User: How does a nanobody grip a surface that mixes greasy side chains, charges and exposed backbone? The target is a polymerase nucleotidyl transferase domain-containing protein from Cyanophyceae.

Target: MNIQKKSSNFIQQRLKLSPIDITNICEQWKIKKMSLFGSILREDFNHNSDIDILIQFAPYARQGLLTLAKLKHHLEDMTQRSVDIVVQESVENSENWIRKEEILNTAQIIYEQR

Starting nanobody: EVQLVESGGGLVQAGGFLRLSCELRGSTFGLNNVAWFRQAPGKEREFVAGMSLDTSYAEFVKGRFTISRDNAKSTVYLQMSSLKPEDTAIYFCARVTNIFGEISEEQVSYWGRGTQVTVSS

In silico complex, binder last:
């Protein structure tokens, strides 16, 4: 019995990035894994909602606050929405178990380098 | 590095039950992005069931299989019931990206080794 079809199509419409766009961004910025979380995955997402993105950078990739700011601005230009970027290591090191559990149970991987 | 370890396959009579398990090792997050595929002898690998934001099933499943998860054990399950000889195959679990429509092999990041399911008549 097919219970749930088309569920991921609404996310693609909300994100407004093609698979090619996502691949190019992740290659350019040396991202090993990109996931979505937050309201973009829920029914309460609207025209005012931010896009919450979880990033894991590839090994040996150099990143800092300037790199994250540039990536944020690039994604905001492409999606025409505010983007909040969270680095996966910061979540893994967090003592905020509620935030860790929320991300673990809800995040949807949209790109993962093999 | 991510590893997917399947277990629970075996020989069962038609109409029987099996529960397959897929343990994710080396992953911090991502039980929401797991799918089961199968490959019968001489056939191409085909999608069976997927877990993402929602669950999805291939048409041939027709309500006989249920995918589920246990986050504490880092494990995804495929509960199979009403098994038919046509279900005989190697079953693979796979880590997938799945926001772009139907799940296919092109969306697989990592494959498990597979577990054999044999359904006798």
């Amino acid at each position: 019995m097919n219970i749930q079809k088309k569920s991921s199509n609404f996310i693609q419409q909300r994100l407004k990035l093609s698979p090619i766009d996502i691949t190019n961004i992740c290659e350019q910025w040396k991202i090993k894994k990109m996931s979505l979380f937050g309201s973009i995955l829920r029914e309460d997402f609207n025209h005012n909602s931010d896009i919450d993105i979880l990033i894991q950078f590839a090994p040996y990739a150099r990143q800092g606050l300037l790199t994250l700011a540039k990536l944020k601005h690039h994604l905001e230009d492409m999606t025409q929405r505010s983007v909040d970027i969270v680095v996966q290591e910061s979540v893994e090191n967090s003592e905020n178990w509620i935030r860790k559990e929320e991300i673990l149970n809800t995040a949807q991987i949209i790109y993962e380098q093999r | 590095e991510v590893q997917l370890v399947e277990s629970g396959g075996g020989l069962v009579q038609a109409g029987g039950f099996l529960r397959l398990s897929c343990e994710l090792r080396g992953s911090t997050f991502g039980l929401n992005n797991v799918a089961w595929f199968r490959q019968a002898p001489g056939k191409e690998r085909e999608f069976v069931a997927g877990m993402s934001l929602d669950t999805s099933y291939a048409e041939f499943v027709k309500g006989r299989f249920t995918i589920s998860r246990d986050n504490a054990k880092s494990t995804v399950y495929l509960q199979m019931s009403s098994l038919k000889p046509e279900d005989t195959a190697i079953y693979f679990c796979a880590r997938v990206t799945n926001i772009f429509g139907e799940i296919s092999e092109e969306q697989v990041s990592y494959w498990g080794r597979g577990t054999q399911v044999t359904v006798s008549s």

Reply: It must bury the greasy parts while finding partners for polar ones. Every structure and outcome here is computed, not measured. Numbering is sequential along each chain, with no antibody scheme. Mutations are in the binder, and each mutant is compared with the running best, initially the starting nanobody.

User: In CDR1, Thr28 hydrogen-bonds to target Glu92. Is T28I predicted to bind more strongly?

Reply: No, far more weakly, with no reliable pose. Isoleucine probably suffers from being bulkier and lacking the hydroxyl.

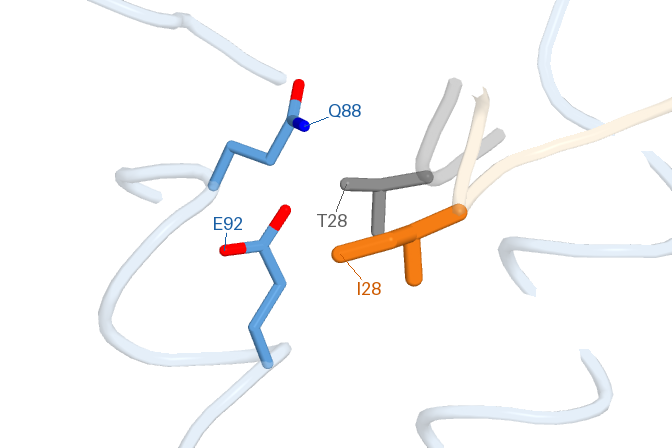
T28I near target Gln88 and Glu92, with the old side chain gray, the new orange and target residues blue. Here and below, any dashes link polar atoms that lie close in one sampled model; some don't hold up in repeat predictions, and the text doesn't count them.

User: In CDR3, Ser109 hydrogen-bonds to target Glu112 and Arg114. Does S109L make the binder less effective?

Reply: Yes, less effective in the prediction. Leucine rests against Glu112 but loses both bonds, suggesting that packing cannot replace them.

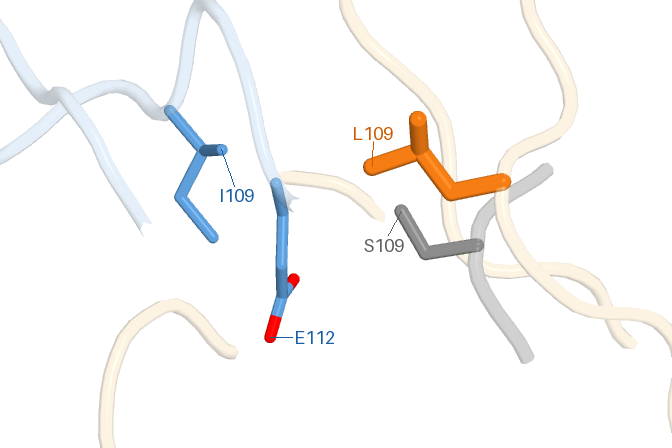
S109L near target Ile109 and Glu112.

User: Any benefit from F100A+G101R+S109N+Y110L? Phe100 contacts target Gln12, Pro19 and Ile22, Gly101 grazes Ser8, and Ser109 and Tyr110 meet Glu112.

Reply: None, it's a large predicted liability, without a dependable pose. Removing both aromatic rings may contribute, but no mutation is isolated.

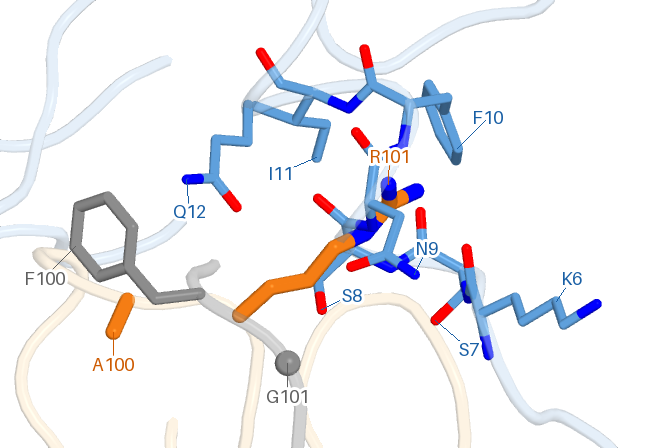
F100A+G101R, overlaid on the earlier pose, near target Ser8, Ile11 and Gln12.

User: CDR3's Arg95 forms a salt bridge with target Glu112, close to positive Lys33. Would R95Y be a stronger or weaker candidate?

Reply: Much weaker, it seems, with no convincing predicted pose. The salt bridge probably outweighs any repulsion from Lys33.

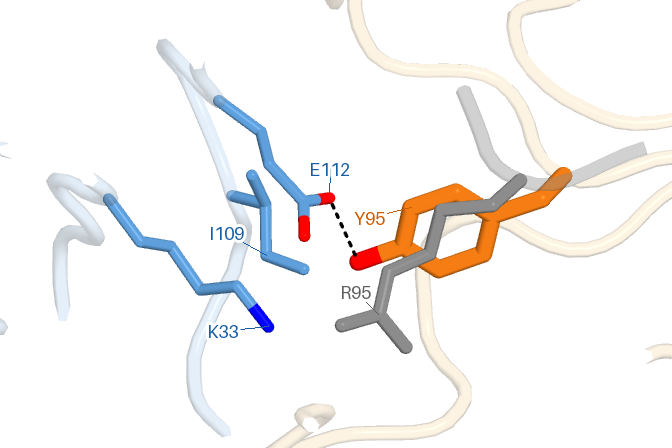
R95Y near target Lys33, Ile109 and Glu112.

User: Gly30 brushes target Ile109, and CDR2's Ser52 brushes Gln108. Tell me plainly whether G30R+S52A helps or harms.

Reply: It harms predicted binding greatly, leaving the pose uncertain. Arginine may crowd the site, though such faint contacts explain little.

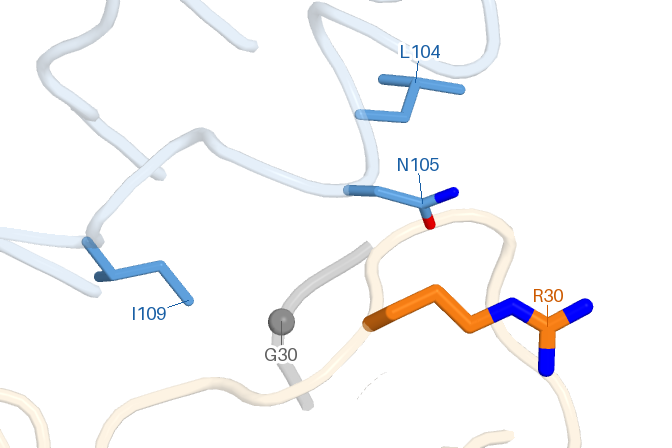
G30R near target Leu104, Asn105 and Ile109.

User: Rate G30P+D54N+F100M+G101A. Phe100 leans on target Pro19 and Ile22, Asp54 skims Gln4 and Ser7, and both glycines make little contact.

Reply: Very harmful, by prediction, with no trustworthy pose. Replacing the glycines could restrict the loops, but blame cannot be assigned.

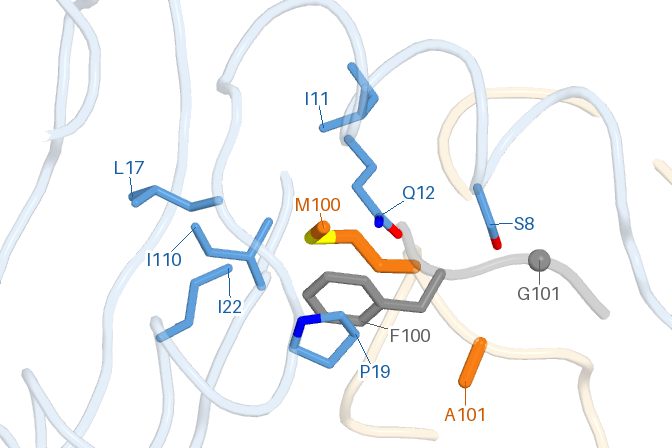
F100M+G101A near target Ser8, Gln12, Pro19 and Ile22.

User: Is T28S+G30S+S52V+D54E predicted to bind more strongly? Thr28 bonds to target Glu92, while the other positions only graze the surface.

Reply: Yes, it appears stronger and becomes the running best. Ser28 hydrogen-bonds to target Lys33, Val52 meets Gln4, and binder Leu53 gains Ser8. Ser30 and Glu54 contact little. Snugger CDR2 packing may help, but the mutations share the credit.

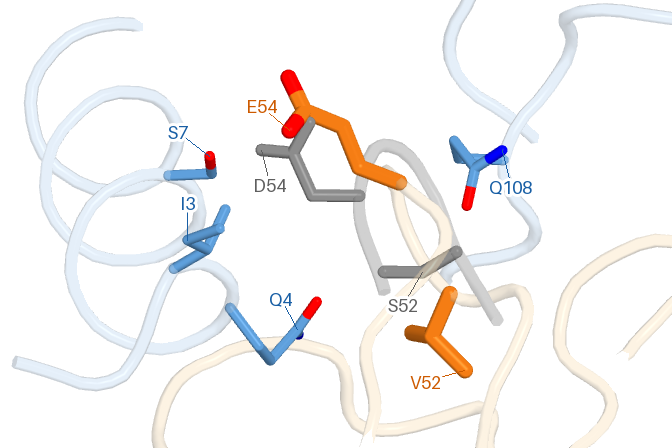
D54E+S52V near target Ile3, Gln4, Ser7 and Gln108.

User: Asn33 and Tyr110 hydrogen-bond to the target backbone at Ile109 and Gln113, respectively. Does N33V+Y110N make the binder less effective?

Reply: Yes, far less in the prediction, which finds no reliable pose. Valine's side chain cannot hydrogen-bond and asparagine lacks the ring, so either could be responsible.

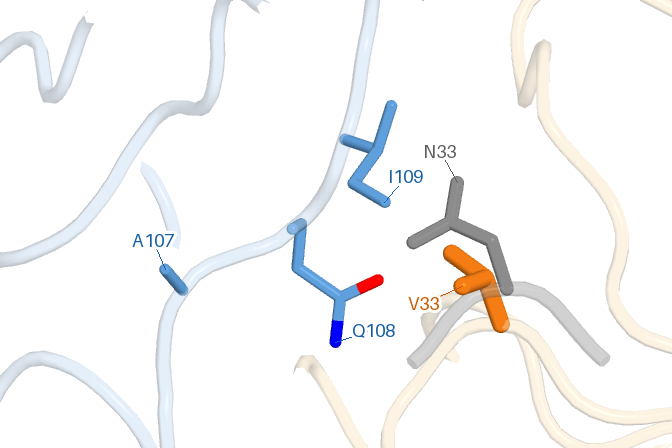
N33V near target Ala107, Gln108 and Ile109.

User: CDR3's Thr97 lies against target Ile109 and Glu112. Any benefit from T97I?

Reply: None, it's a predicted liability. Isoleucine adds contact with target Ile110 and Tyr111, while binder Leu53 loses Ser8. Extra bulk beside this strand may unsettle the fit elsewhere.

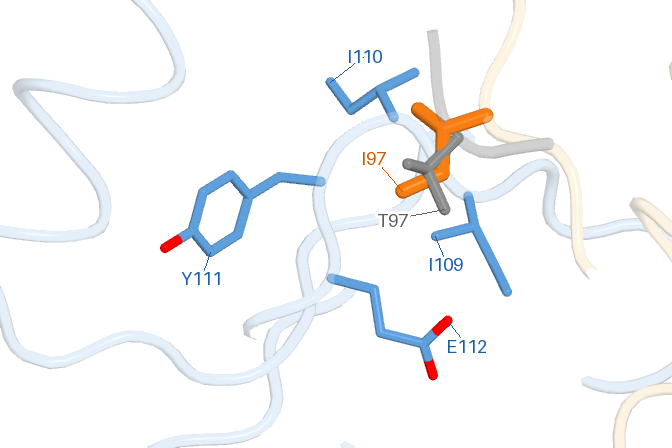
T97I near target Ile109, Ile110, Tyr111 and Glu112.

User: Phe100 now touches target Ile11, Gln12 and Ile22. Would F100W be stronger or weaker?

Reply: Stronger, the prediction suggests, making it the running best. Tryptophan keeps those contacts and reaches target Pro19 and Ile110. Its broader ring probably covers this largely hydrophobic patch better.

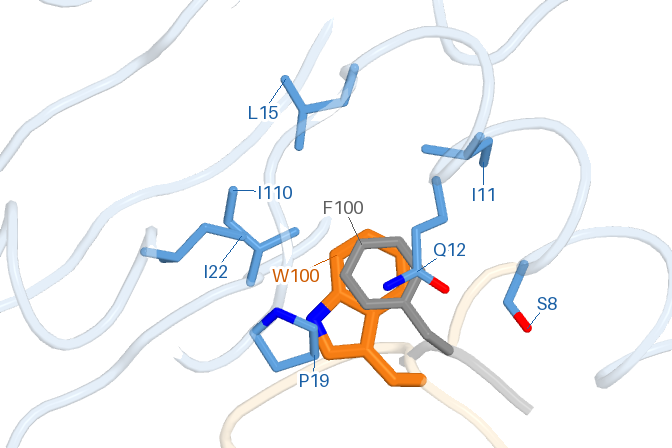
F100W near target Ile11, Gln12, Pro19, Ile22 and Ile110.

User: Ser28 now only skims target Glu92 and Leu104. Does S28R help or harm?

Reply: It harms predicted binding greatly. Arginine gains little contact, while binder Asn32 and Thr97 lose hydrogen bonds to the target backbone at Asn105 and Tyr111. The long side chain may disturb the loops' seating.

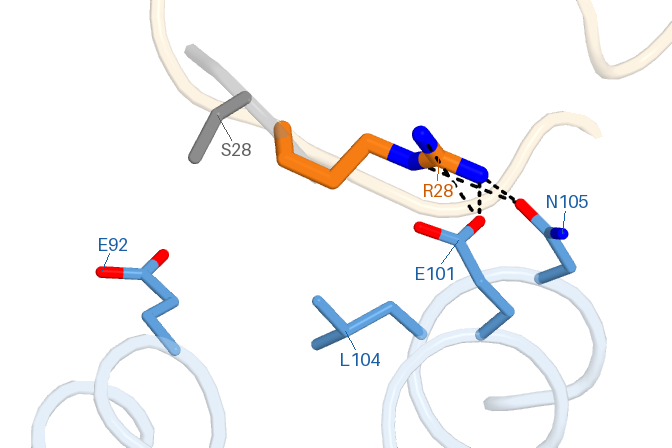
S28R near target Glu92, Glu101 and Leu104.

User: Gly101 brushes target Gln4 and Ser8. How would you rate G101L?

Reply: Harmful to binding, most likely. Leucine finds no lasting contact, and binder Thr97 loses its backbone bond to target Tyr111. CDR3 may need glycine's flexibility.

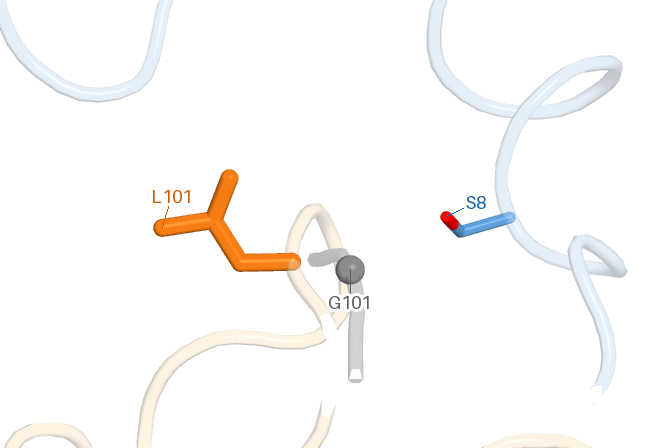
G101L near target Ser8.

User: Is S28D+Y110L predicted to bind more strongly? Ser28 grazes target Glu92, and Tyr110 rests on Glu112.

Reply: No, more weakly. Asp28 pairs with target Lys33 but also approaches negative Glu112, Leu110 loses contact, and binder Phe29 sheds some packing. These costs seem to outweigh the salt bridge.

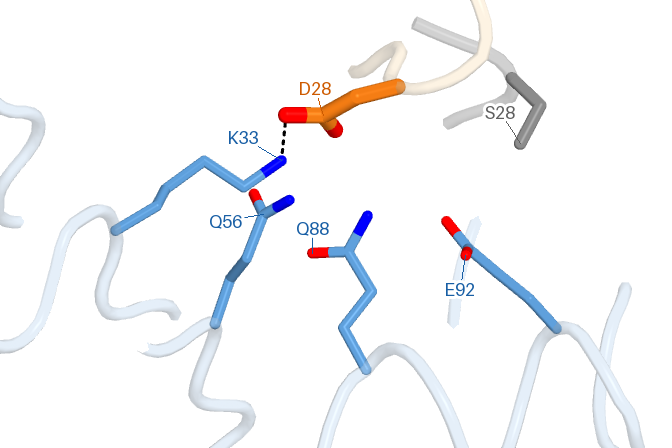
S28D near target Lys33, Gln88 and Glu92.

User: Ser30 now bonds to target Ala107's backbone, and Ser28 contacts little. Does S28R+S30Y make the binder less effective?

Reply: Yes, far less by prediction. Arg28 pairs with target Glu101 and Tyr30 bonds to Lys33, but the backbone bonds to Ala107 and Tyr111 disappear. S28R alone fares badly too, so tyrosine's share is unclear.

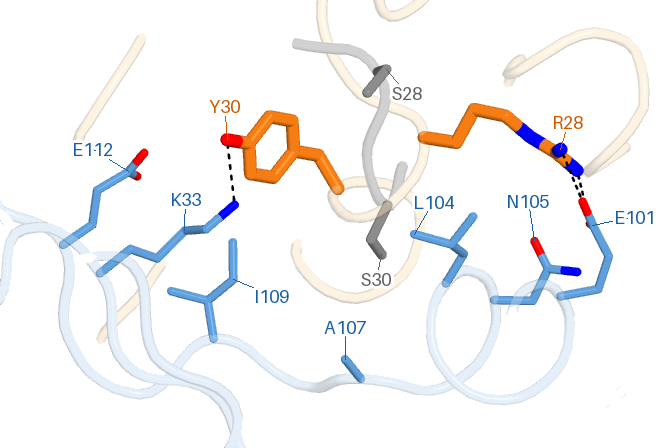
S30Y+S28R near target Lys33, Glu101 and Ala107.

User: Any benefit from T97I+I99Y+W100F+S109V? Thr97 and Ser109 bond to target Tyr111 and Glu112, respectively, while Ile99 and Trp100 cover Ile11 and Ile110.

Reply: None, it's a large predicted liability. Tyr99 spreads across the hydrophobic patch, but Phe100 retains only target Pro19, and both hydrogen bonds vanish. Tyrosine may be competing for the same space as position 100.

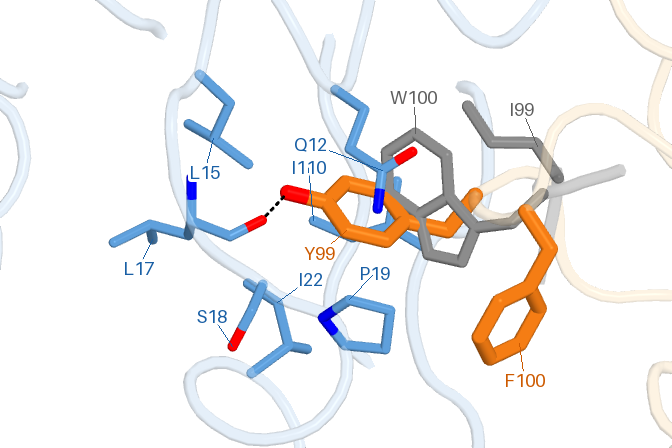
I99Y+W100F near target Gln12, Leu15, Pro19 and Ile22.

User: Ser27 skims target Lys33, and Ser28 skims Glu92. Would S27W+S28Y be stronger or weaker?

Reply: Far weaker, it seems, with no credible predicted pose. Neighboring aromatic rings may be too bulky here.

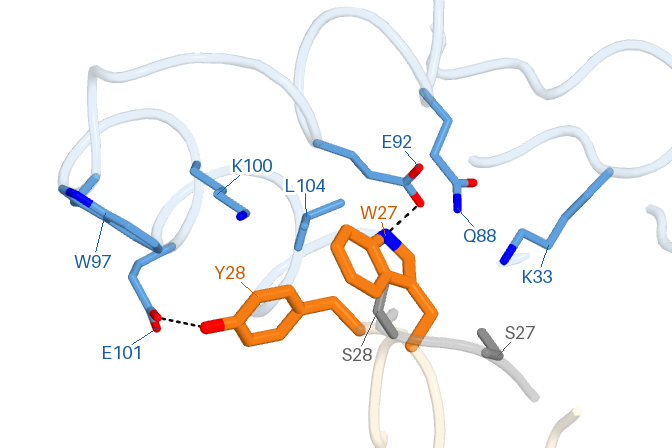
S28Y+S27W near target Lys33, Glu92 and Leu104.

User: Glu54 now hydrogen-bonds to target Ser7, and Arg95 pairs with Glu112. Does E54Q+R95Y help or harm?

Reply: It harms predicted binding greatly. Gln54 loses contact, Tyr95 keeps only target Ile109, and the pose shifts. As with R95Y alone, the missing salt bridge is a likely cause.

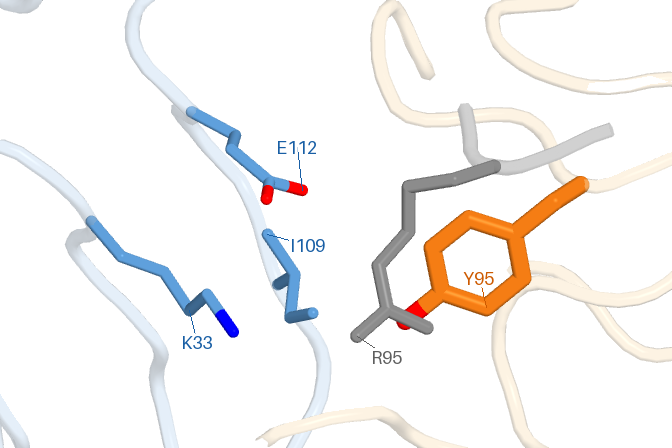
R95Y near target Lys33, Ile109 and Glu112.

User: Rate F29E+T97S. Phe29 nestles against target Leu54, Val91, Ile103 and Leu104, and Thr97 pairs backbones with Tyr111.

Reply: Beneficial, the prediction indicates, so it becomes the running best. Glu29 trades that packing for a salt bridge with target Lys33, and Ser97 keeps the backbone bond. Charge pairing, reduced bulk or both could explain the gain.

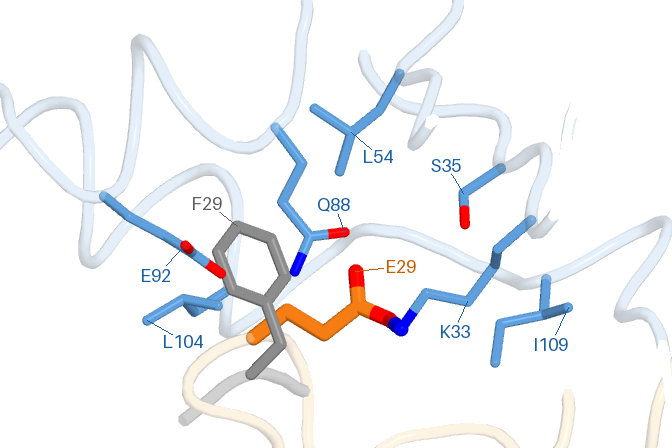
F29E near target Lys33, Leu54 and Leu104.

User: Is N33S+R95G+S109K+Y110W predicted to bind more strongly? Asn33 bonds to target Ile109's backbone, and Arg95, Ser109 and Tyr110 all engage Glu112.

Reply: No, far more weakly, with no dependable pose. Altering so many partners of this strand probably undoes the grip, though their effects cannot be separated.

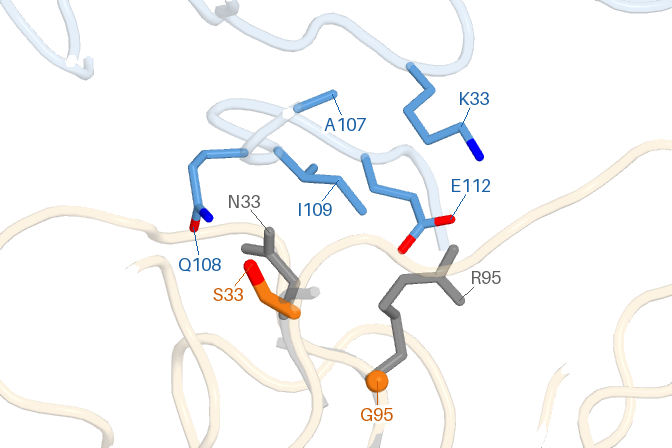
N33S+R95G, overlaid on the earlier pose, near target Lys33, Ile109 and Glu112.

User: Which design comes out best, and what does this target want?

Reply: The best carries T28S+F29E+G30S+S52V+D54E+T97S+F100W. It has a confidently modelled interface and is predicted to bind far better than the start.

Final nanobody: EVQLVESGGGLVQAGGFLRLSCELRGSSESLNNVAWFRQAPGKEREFVAGMVLETSYAEFVKGRFTISRDNAKSTVYLQMSSLKPEDTAIYFCARVSNIWGEISEEQVSYWGRGTQVTVSS

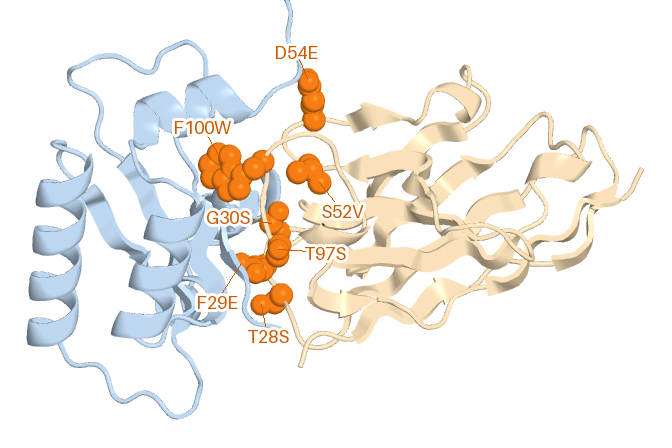
The final complex, with the target pale blue, the binder pale orange and changed side chains as orange spheres.

The predictions favor polar partners along the target's stretch from Leu104 to Gln113. Binder Ser30, Asn32, Asn33, Ser97 and Tyr110 bond to its backbone, while Arg95 supplies a positive charge and Ser109 a hydroxyl for target Glu112.

They favor hydrophobic cover around target Ile11, Pro19 and Ile110, from binder Leu53, Ile99 and especially Trp100, the only gain traced to a single mutation. Binder Glu29 opposite target Lys33 also features, though it is never tested alone.

They favor keeping binder positions 28 and 97 small and polar and 101 as glycine, and they disfavor replacing Arg95 or making Ser109 greasy. Above all, they argue against bulk that gains contacts at the expense of backbone hydrogen bonds.